Client: The target is a putative transcriptional regulator from Deinococcus.

Target sequence: MSTTRPECLRIGELAREFHLNPKTIRYYEDIGLLPTPERSKGGFRLYGHADRERLIFINKAKAIGLSLEEIAELLSVRKSGGKPCKHLLGLLDHKVKLLDHQIRTMTEFRHELIRLRDESVIADECDGKICAIVERYEAPRGNDGVSSHERALLNFNRES

Starting binder: PLSKEEIKEKFKEIFDAMEEEMEQVMILLKDIELTKEEKKIIDEFIDFMEDQMLEFESEENLRELMRKNKDAQEFYEMVKEKKEELNQ

Folding the sequences together gives this model.
Amino acid sequence: MSTTRPECLRIGELAREFHLNPKTIRYYEDIGLLPTPERSKGGFRLYGHADRERLIFINKAKAIGLSLEEIAELLSVRKSGGKPCKHLLGLLDHKVKLLDHQIRTMTEFRHELIRLRDESVIADECDGKICAIVERYEAPRGNDGVSSHERALLNFNRES
Amino acid sequence: PLSKEEIKEKFKEIFDAMEEEMEQVMILLKDIELTKEEKKIIDEFIDFMEDQMLEFESEENLRELMRKNKDAQEFYEMVKEKKEELNQ
């Protein structure tokens, strides 16, 4: 009968090392990002060096902005004998294009706010309106009735 | 009131004791055919104990762990009783 070795970690120790909770580690097992772990004689999960290396990779990939699904794709490409770095470059190209679009939209929004500020010299109103500057503002509209600035603002606030 | 160091030591003592108890439970279960529901109960208990292994647990969570440890001891006695009935 094998015994627990000093270098094996329990799920709580692994979670602490990576600033995760055990439920996240079990979720990674459920979706295939981590292999099924070995179990102690008492049935508790045991993790070794390979599991630590896998979590380091997952954390780095998340920091780059990959989704768990995209990370699973990279691991699957590697397992199939493919070239995961080439696959990653494609994913990164896509993300850069998304960021470029968001930057352009936010830049347009910034310019609209500057224009609104510069065109609005007087703020005093006596006609019972809340704020004439805001009430006079006309935003560009997209095909769906939602302005491009409104969509960009929604994306920006979602990040906070 | 317990210090953070005393809380961590108490968690370690409880986890070590639970490991030993679960080893005995797993030995008893080795030859028993468990239903899917019974296997699920065991798995869920193991998952719960693993959830309590974070060193940042509060005194409130320590009290909950102690209660679940009592539940595990009761589960162990039930399995032991069932195995004795099957061997009669």

Consultant: Every structure and binding outcome here is a computer prediction, not a measurement.

Client: The first trial is E19W+M53L. On the binder's first helix, Glu19 forms a salt bridge with target Arg10, hydrogen-bonds to Ser40 and rests against Phe44. On the second, Met53 touches target Phe44 and hydrogen-bonds through its backbone to Arg16. This pair would impair recognition. True?

Consultant: True, predicted recognition suffers, and no reliable bound arrangement emerges. Tryptophan cannot replace the salt bridge, which may matter, but the substitutions cannot be judged separately.

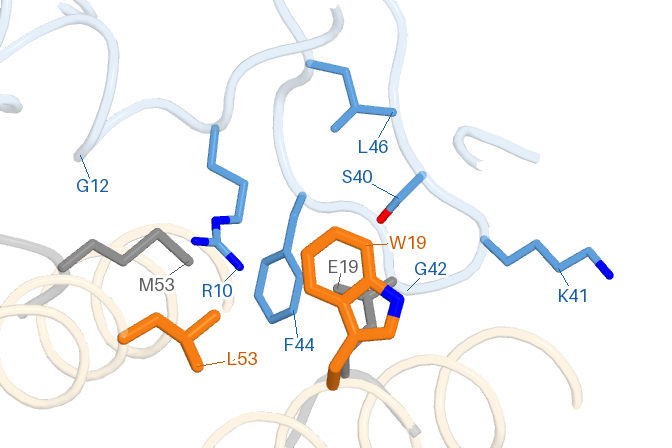
E19W+M53L near target Arg10, Ser40 and Phe44, with old side chains in gray, new ones in orange and target residues in blue. Dashes in these pictures mark polar contacts in a single prediction; a bond that most other predictions lack is treated as absent in the text.

Client: Binder Ile46, on the second helix, lies against target Gly43 and Phe44. Is the binder improved by I46K?

Consultant: It appears not; predicted binding worsens, and the binder's placement becomes uncertain. Lysine probably brings an unwelcome charge to a snug, nonpolar contact.

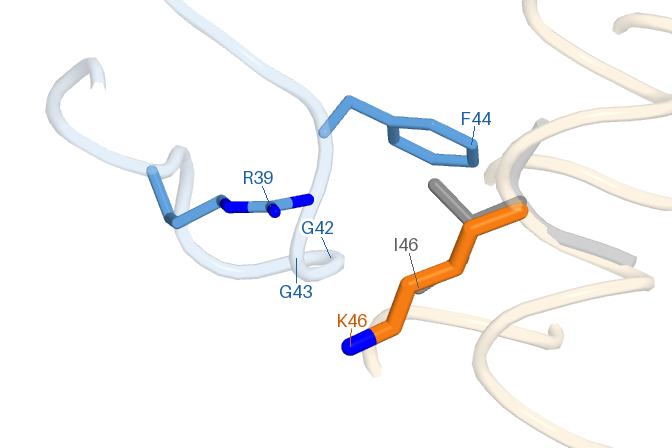
I46K beside target Gly43 and Phe44.

Client: Binder Asp51 touches target Lys23 and forms a salt bridge with Arg26. How does D51E fare against the running best?

Consultant: It is predicted to fare worse, with no dependable docking. The charge is unchanged, so perhaps the longer side chain puts it in the wrong place.

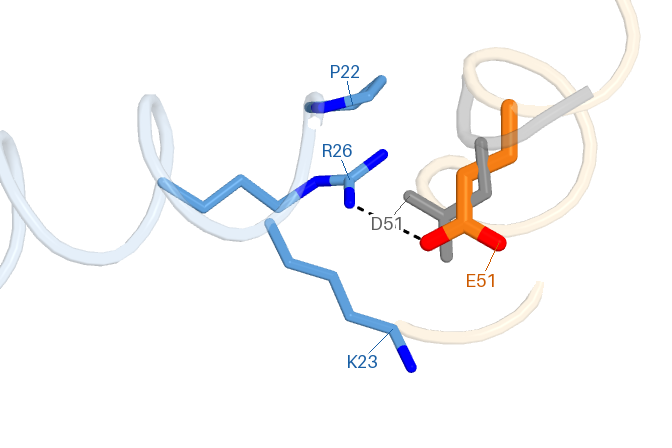
D51E with target Pro22, Lys23 and Arg26.

Client: Binder Leu54, late in the second helix, contacts target Pro22. L54F: good idea or bad idea for binding?

Consultant: Good idea; predicted affinity rises. Phe54 keeps target Pro22, reaches Gly12, Ala15, Arg16 and Asn21, and makes a backbone hydrogen bond to Arg16. Binder Asp51 also gains a salt bridge with target Lys23. The broad ring likely fills space that leucine leaves open. This becomes the running best.

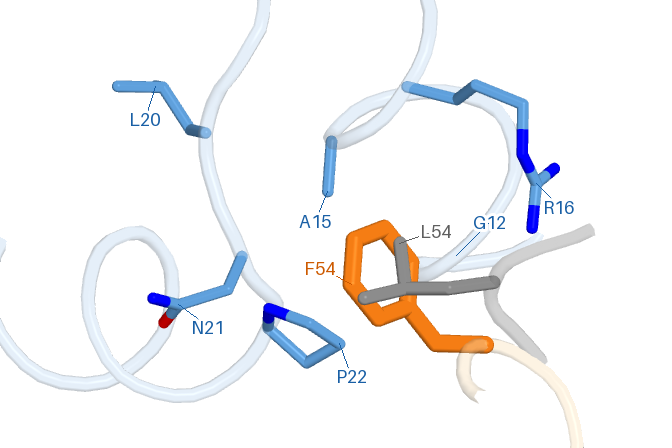
L54F among target Gly12, Ala15, Arg16, Asn21 and Pro22.

Client: Binder Lys12, on the first helix, has no lasting contact with the target. K12N would impair recognition. True?

Consultant: Not true; predicted recognition stays about steady. Asparagine finds no partner either, which probably explains it. The substitution is not kept.

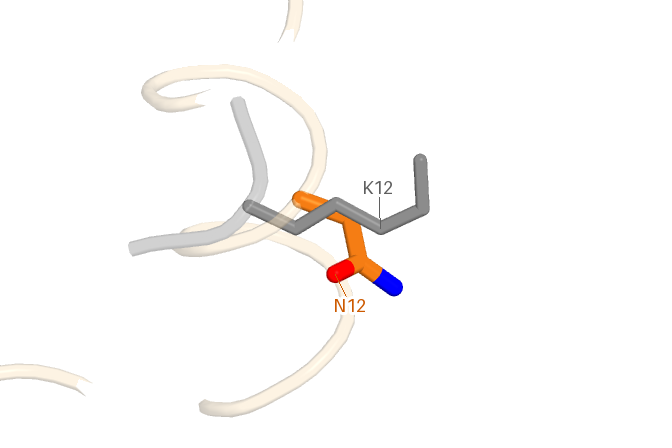
K12N, with no target residue close enough to be drawn.

Client: Binder Asp47 lies against target Arg26 and forms salt bridges with it and Arg45. Binder Met53 now only grazes target Arg16. Is the binder improved by D47E+M53F?

Consultant: It appears not; modelled binding worsens. Glu47 keeps the same salt bridges and Phe53 still only grazes target Arg16, so the contacts don't explain the drop.

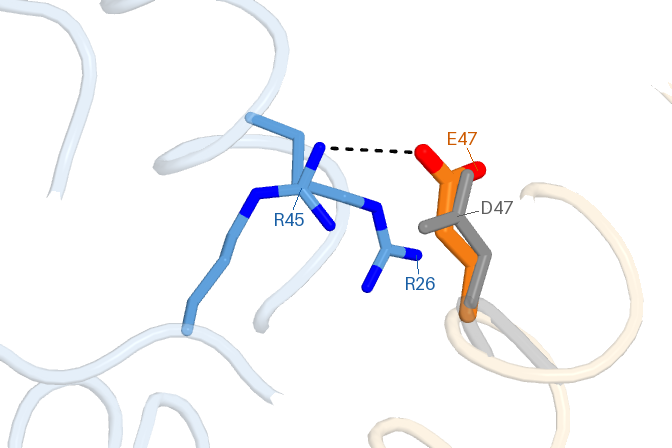
D47E with target Arg26 and Arg45.

Client: On the second helix, binder Met49 touches target Phe44, while binder Phe54 covers the patch from target Gly12 to Pro22. How does M49L+F54Y compare with the running best?

Consultant: It fares about equally in the prediction. Leu49 still meets target Phe44, and Tyr54 keeps the ring's contacts while adding a hydrogen bond to the backbone of target Leu20. That bond may merely replace one to water. Neither substitution is kept.

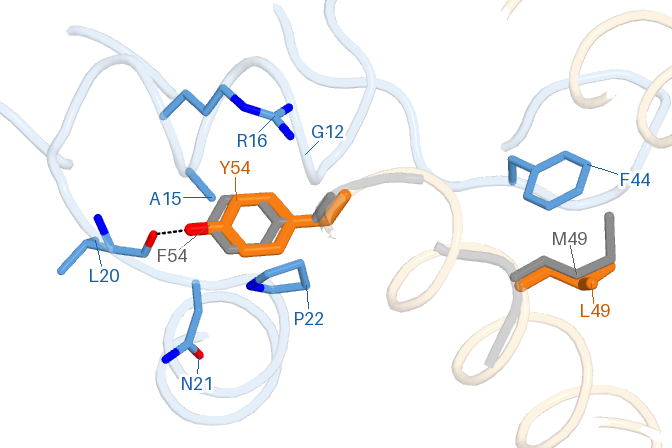
M49L+F54Y with target Ala15, Leu20, Pro22 and Phe44.

Client: Next is F15W+I46V+E50R+F54Y. Binder Phe15 has no stable contact, Ile46 meets target Gly43 and Phe44, and Phe54 occupies its patch. Binder Glu50 touches target Ile11, Phe44 and Arg45, forms salt bridges with Arg26 and Arg45, and hydrogen-bonds to the Arg45 backbone. Good idea or bad?

Consultant: Bad idea; predicted binding drops sharply, leaving no credible bound structure. I suspect E50R, which puts a positive charge beside the target's arginines, though this trial does not isolate it.

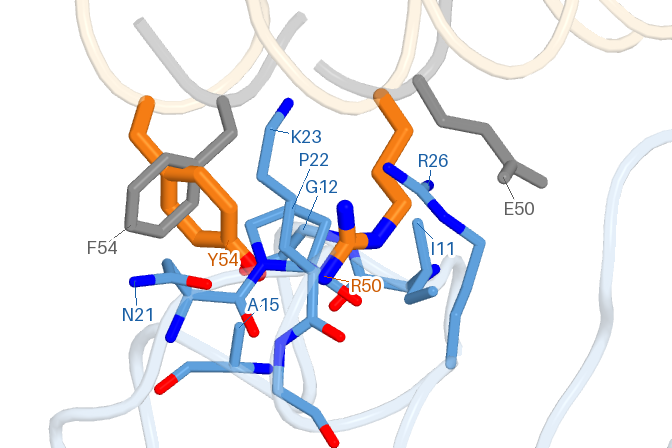
F54Y and E50R laid onto the earlier design's pose, near target Ile11, Pro22 and Arg26.

Client: Neither Phe15 nor Gln24, on the binder's first helix, holds a contact with the target. F15Y+Q24E would impair recognition. True?

Consultant: Not true; recognition is predicted to improve. Tyr15 brushes target Arg10, while Glu24 touches nothing. Binder Met26 gains contact with target Lys41, and binder Phe54 loses its backbone hydrogen bond. These small shifts don't clearly explain the gain. Both substitutions enter the running best.

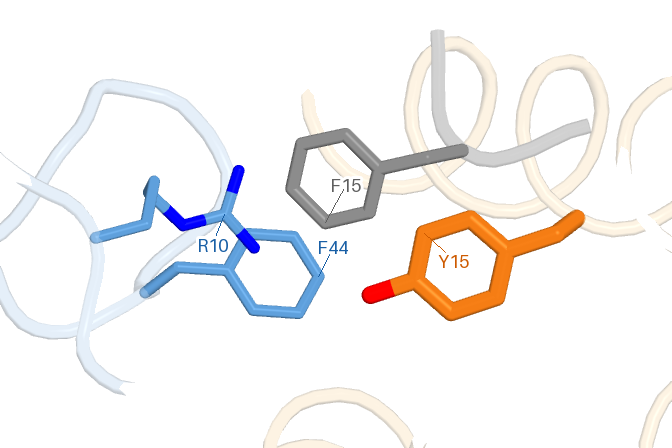
F15Y near target Arg10 and Phe44.

Client: Binder Phe11, Lys12 and Asp16 on the first helix, and Glu44 on the second, all lack steady target contacts. Is the binder improved by F11Y+K12N+D16A+E44N?

Consultant: It appears so; predicted binding strengthens. Tyr11 settles against target Arg10, Gly12 and Glu13 and hydrogen-bonds to the Gly12 backbone. Asn12, idle earlier, now hydrogen-bonds to target Arg10. Ala16 and Asn44 make no contact.

Binder Tyr15 now rests on target Arg10 and Phe44, and binder Met18 on Phe44. Meanwhile binder Glu19 gives up its Arg10 salt bridge and Phe44 contact, and binder Met26 leaves target Lys41. Wider engagement by the first helix probably outweighs those losses, though no one substitution can take the credit. All are carried forward.

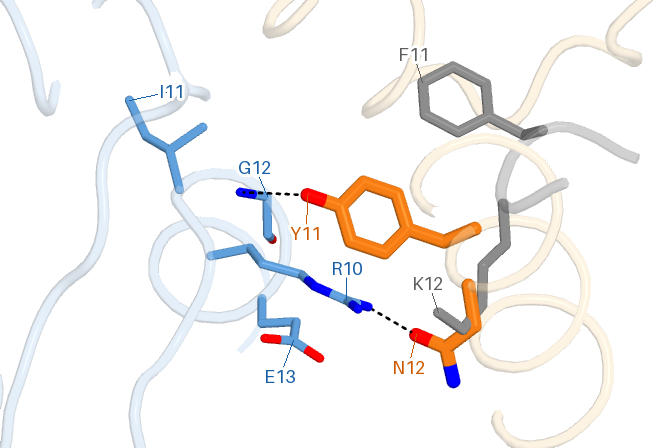
F11Y and K12N near target Arg10, Gly12 and Glu13, with the old binder laid onto the new pose.

Client: Now I46F+D47S+E50Y+D51H. Binder Ile46 sits on target Gly43 and Phe44, while binder Asp47, Glu50 and Asp51 share salt bridges with target Lys23, Arg26 and Arg45. How does this variant fare?

Consultant: Far worse, by prediction, and it finds no convincing position on the target. Stripping the acids that face this positive patch is the likely cause, and Phe46 may add crowding.

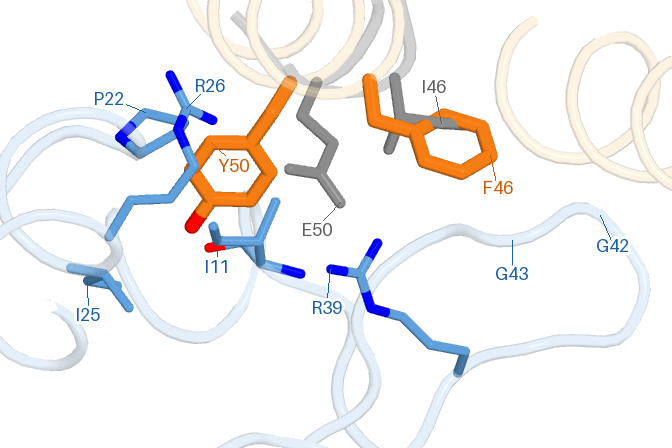
E50Y and I46F laid onto the earlier design's pose, near target Ile11, Arg26 and Gly43.

Client: Binder Asp47 pairs with target Arg26 and Arg45, and Met66, on the binder's third helix, makes no target contact. D47N+M66I: good idea or bad?

Consultant: Neither, really; predicted binding holds about steady. Asn47 loses the salt bridges but still touches target Arg26 and hydrogen-bonds to Arg45. Ile66 remains uninvolved. The binder's neighbouring acids may supply enough charge. Neither substitution is adopted.

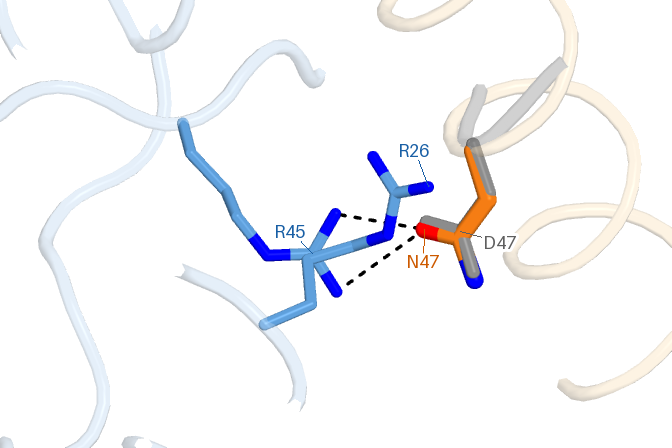
D47N beside target Arg26 and Arg45.

Client: Binder Glu19 now hydrogen-bonds to target Ser40 and the backbone of Lys41 and Gly42. Binder Glu13, Phe56 in a loop and Lys80 on the fourth helix have no regular contacts. E13I+E19F+F56I+K80E would impair recognition. True?

Consultant: True, computed recognition is impaired. Phe19 lies against target Arg10 and Phe44 but cannot make those hydrogen bonds, and the other new residues stay out of contact. Binder Tyr11 and Asn12 lose their hydrogen bonds, and Tyr15 leaves target Arg10. Binder Lys8 gains a salt bridge with target Glu13, and binder Met53 reaches target Gly12, evidently without compensating. The ring may disrupt the polar network, but it is not tested alone.

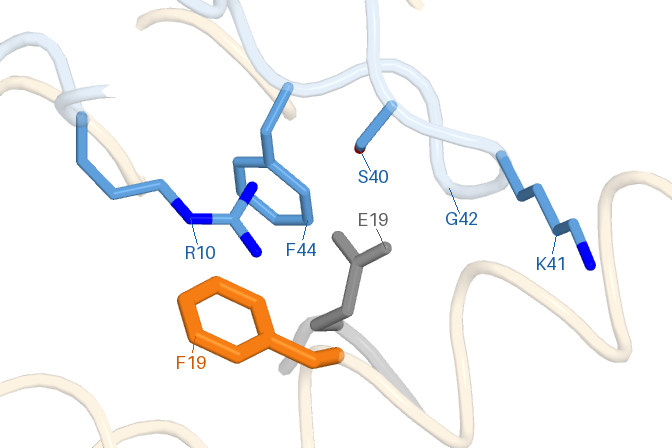
E19F with target Arg10, Ser40, Lys41, Gly42 and Phe44.

Client: Back to binder Asp47 and its salt bridges with target Arg26 and Arg45. Is the binder improved by D47N alone?

Consultant: It appears not; the prediction hardly changes. Asn47 again touches target Arg26 and hydrogen-bonds to Arg45, while binder Asp51 loses its bridge to target Lys23. Charge at position 47 seems dispensable, but the running best keeps aspartate.

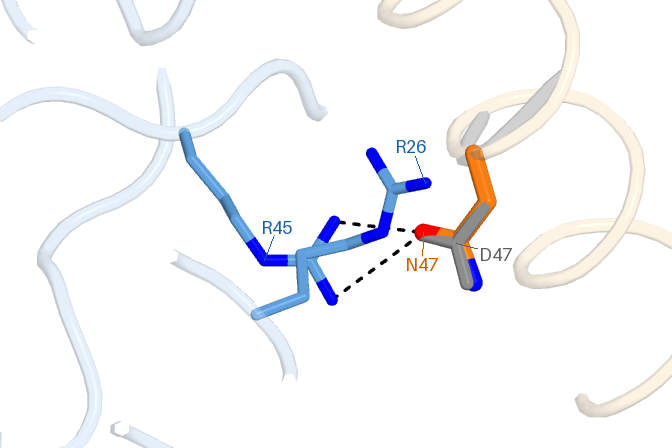
D47N with target Arg26 and Arg45.

Client: Binder Met18, on the first helix, leans on target Phe44. How does M18E compare with the running best?

Consultant: It is predicted to fare about equally and is not kept. Glu18 only skims target Phe44, suggesting that this contact is peripheral while other binder residues cover the ring.

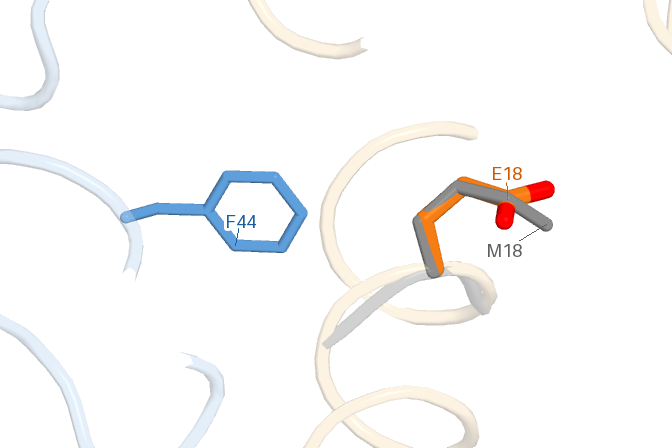
M18E beside target Phe44.

Client: M18E+E59L changes that same neighbour of target Phe44, plus binder Glu59 on the third helix, which doesn't engage the target. Good idea or bad?

Consultant: Neither; expected affinity stays about level. Glu18 again just brushes target Phe44, and Leu59 finds nothing to touch, so it probably has little to offer. The running best stands.

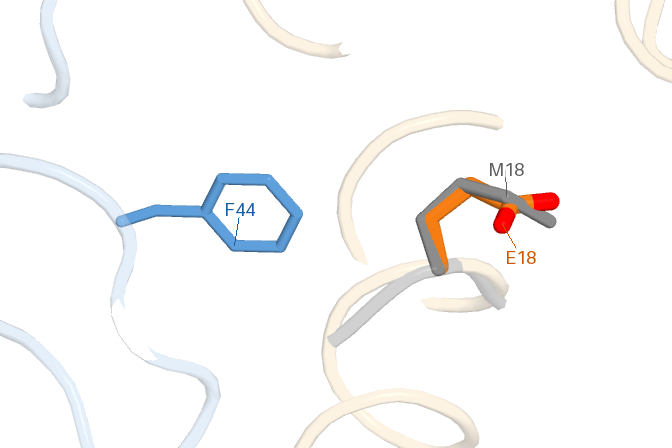
M18E near target Phe44.

Client: Binder Asp47 bridges to target Arg26 and Arg45, while Leu65, on the binder's third helix, has no target partner. D47N+L65R would impair recognition. True?

Consultant: Not true; modelled recognition stays roughly the same. Asn47 behaves as before, and Arg65 makes no contact. A salt bridge appears between binder Asp43 and target Arg39, with no evident net benefit. Neither substitution is retained.

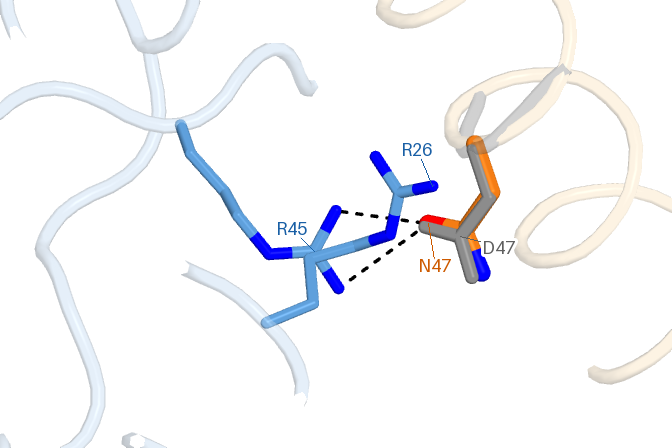
D47N next to target Arg26 and Arg45.

Client: Binder Tyr11 contacts target Arg10, Gly12 and Glu13. Binder Asp47 and Asp51 pair with the target's positive patch, and binder Phe54 spans target Gly12, Ala15, Arg16, Asn21 and Pro22. Is the binder improved by Y11L+D47E+D51Y+F54M?

Consultant: It appears not; predicted binding worsens greatly. Leu11 loses the tyrosine's contacts and hydrogen bond, merely grazing target Arg16. Glu47 still touches target Arg26 but bridges only to Arg45. Tyr51 trades its salt bridges for contact with target Pro22. Met54 keeps the backbone hydrogen bond but no longer packs against target Arg16 or Asn21. These losses probably add up.

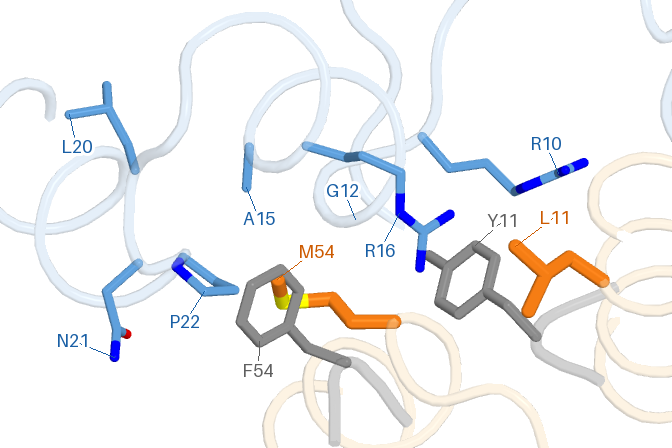
F54M and Y11L near target Arg10, Gly12, Arg16 and Pro22.

Client: Which design is best overall, and what does this target want?

Consultant: The best carries F11Y+K12N+F15Y+D16A+Q24E+E44N+L54F. It is predicted to bind far better than the starting binder, with a confidently modelled interface.

Final binder: PLSKEEIKEKYNEIYAAMEEEMEEVMILLKDIELTKEEKKIIDNFIDFMEDQMFEFESEENLRELMRKNKDAQEFYEMVKEKKEELNQ

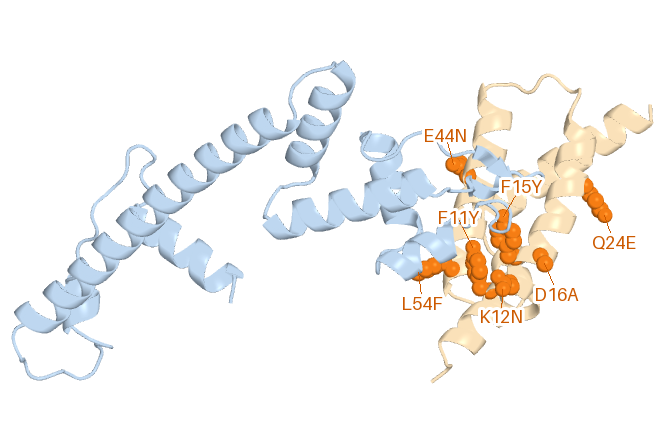
The whole final complex, with the target pale blue, the binder pale orange and side chains that differ from the start as orange spheres.

Consultant: The predictions favor an interface carried by the binder's first two helices. On the second, they favor an aromatic ring at 54, between target Gly12 and Pro22, and acids at 50 and 51 facing target Lys23, Arg26 and Arg45. Position 47 accepts aspartate or asparagine. Nonpolar side chains at binder positions 22, 46, 49 and 53 surround target Phe44, while 18 is more forgiving.

On the first helix, they favor Tyr11, Asn12 and Tyr15 around target Arg10, and Glu19 hydrogen-bonding to the target's Ser40 to Gly42 stretch, although that evidence comes from combined substitutions.

They argue against lysine at binder position 46 and glutamate at 51. Less directly, they warn against aromatic rings at 19, reversing the charge at 50 or removing the acidic cluster altogether.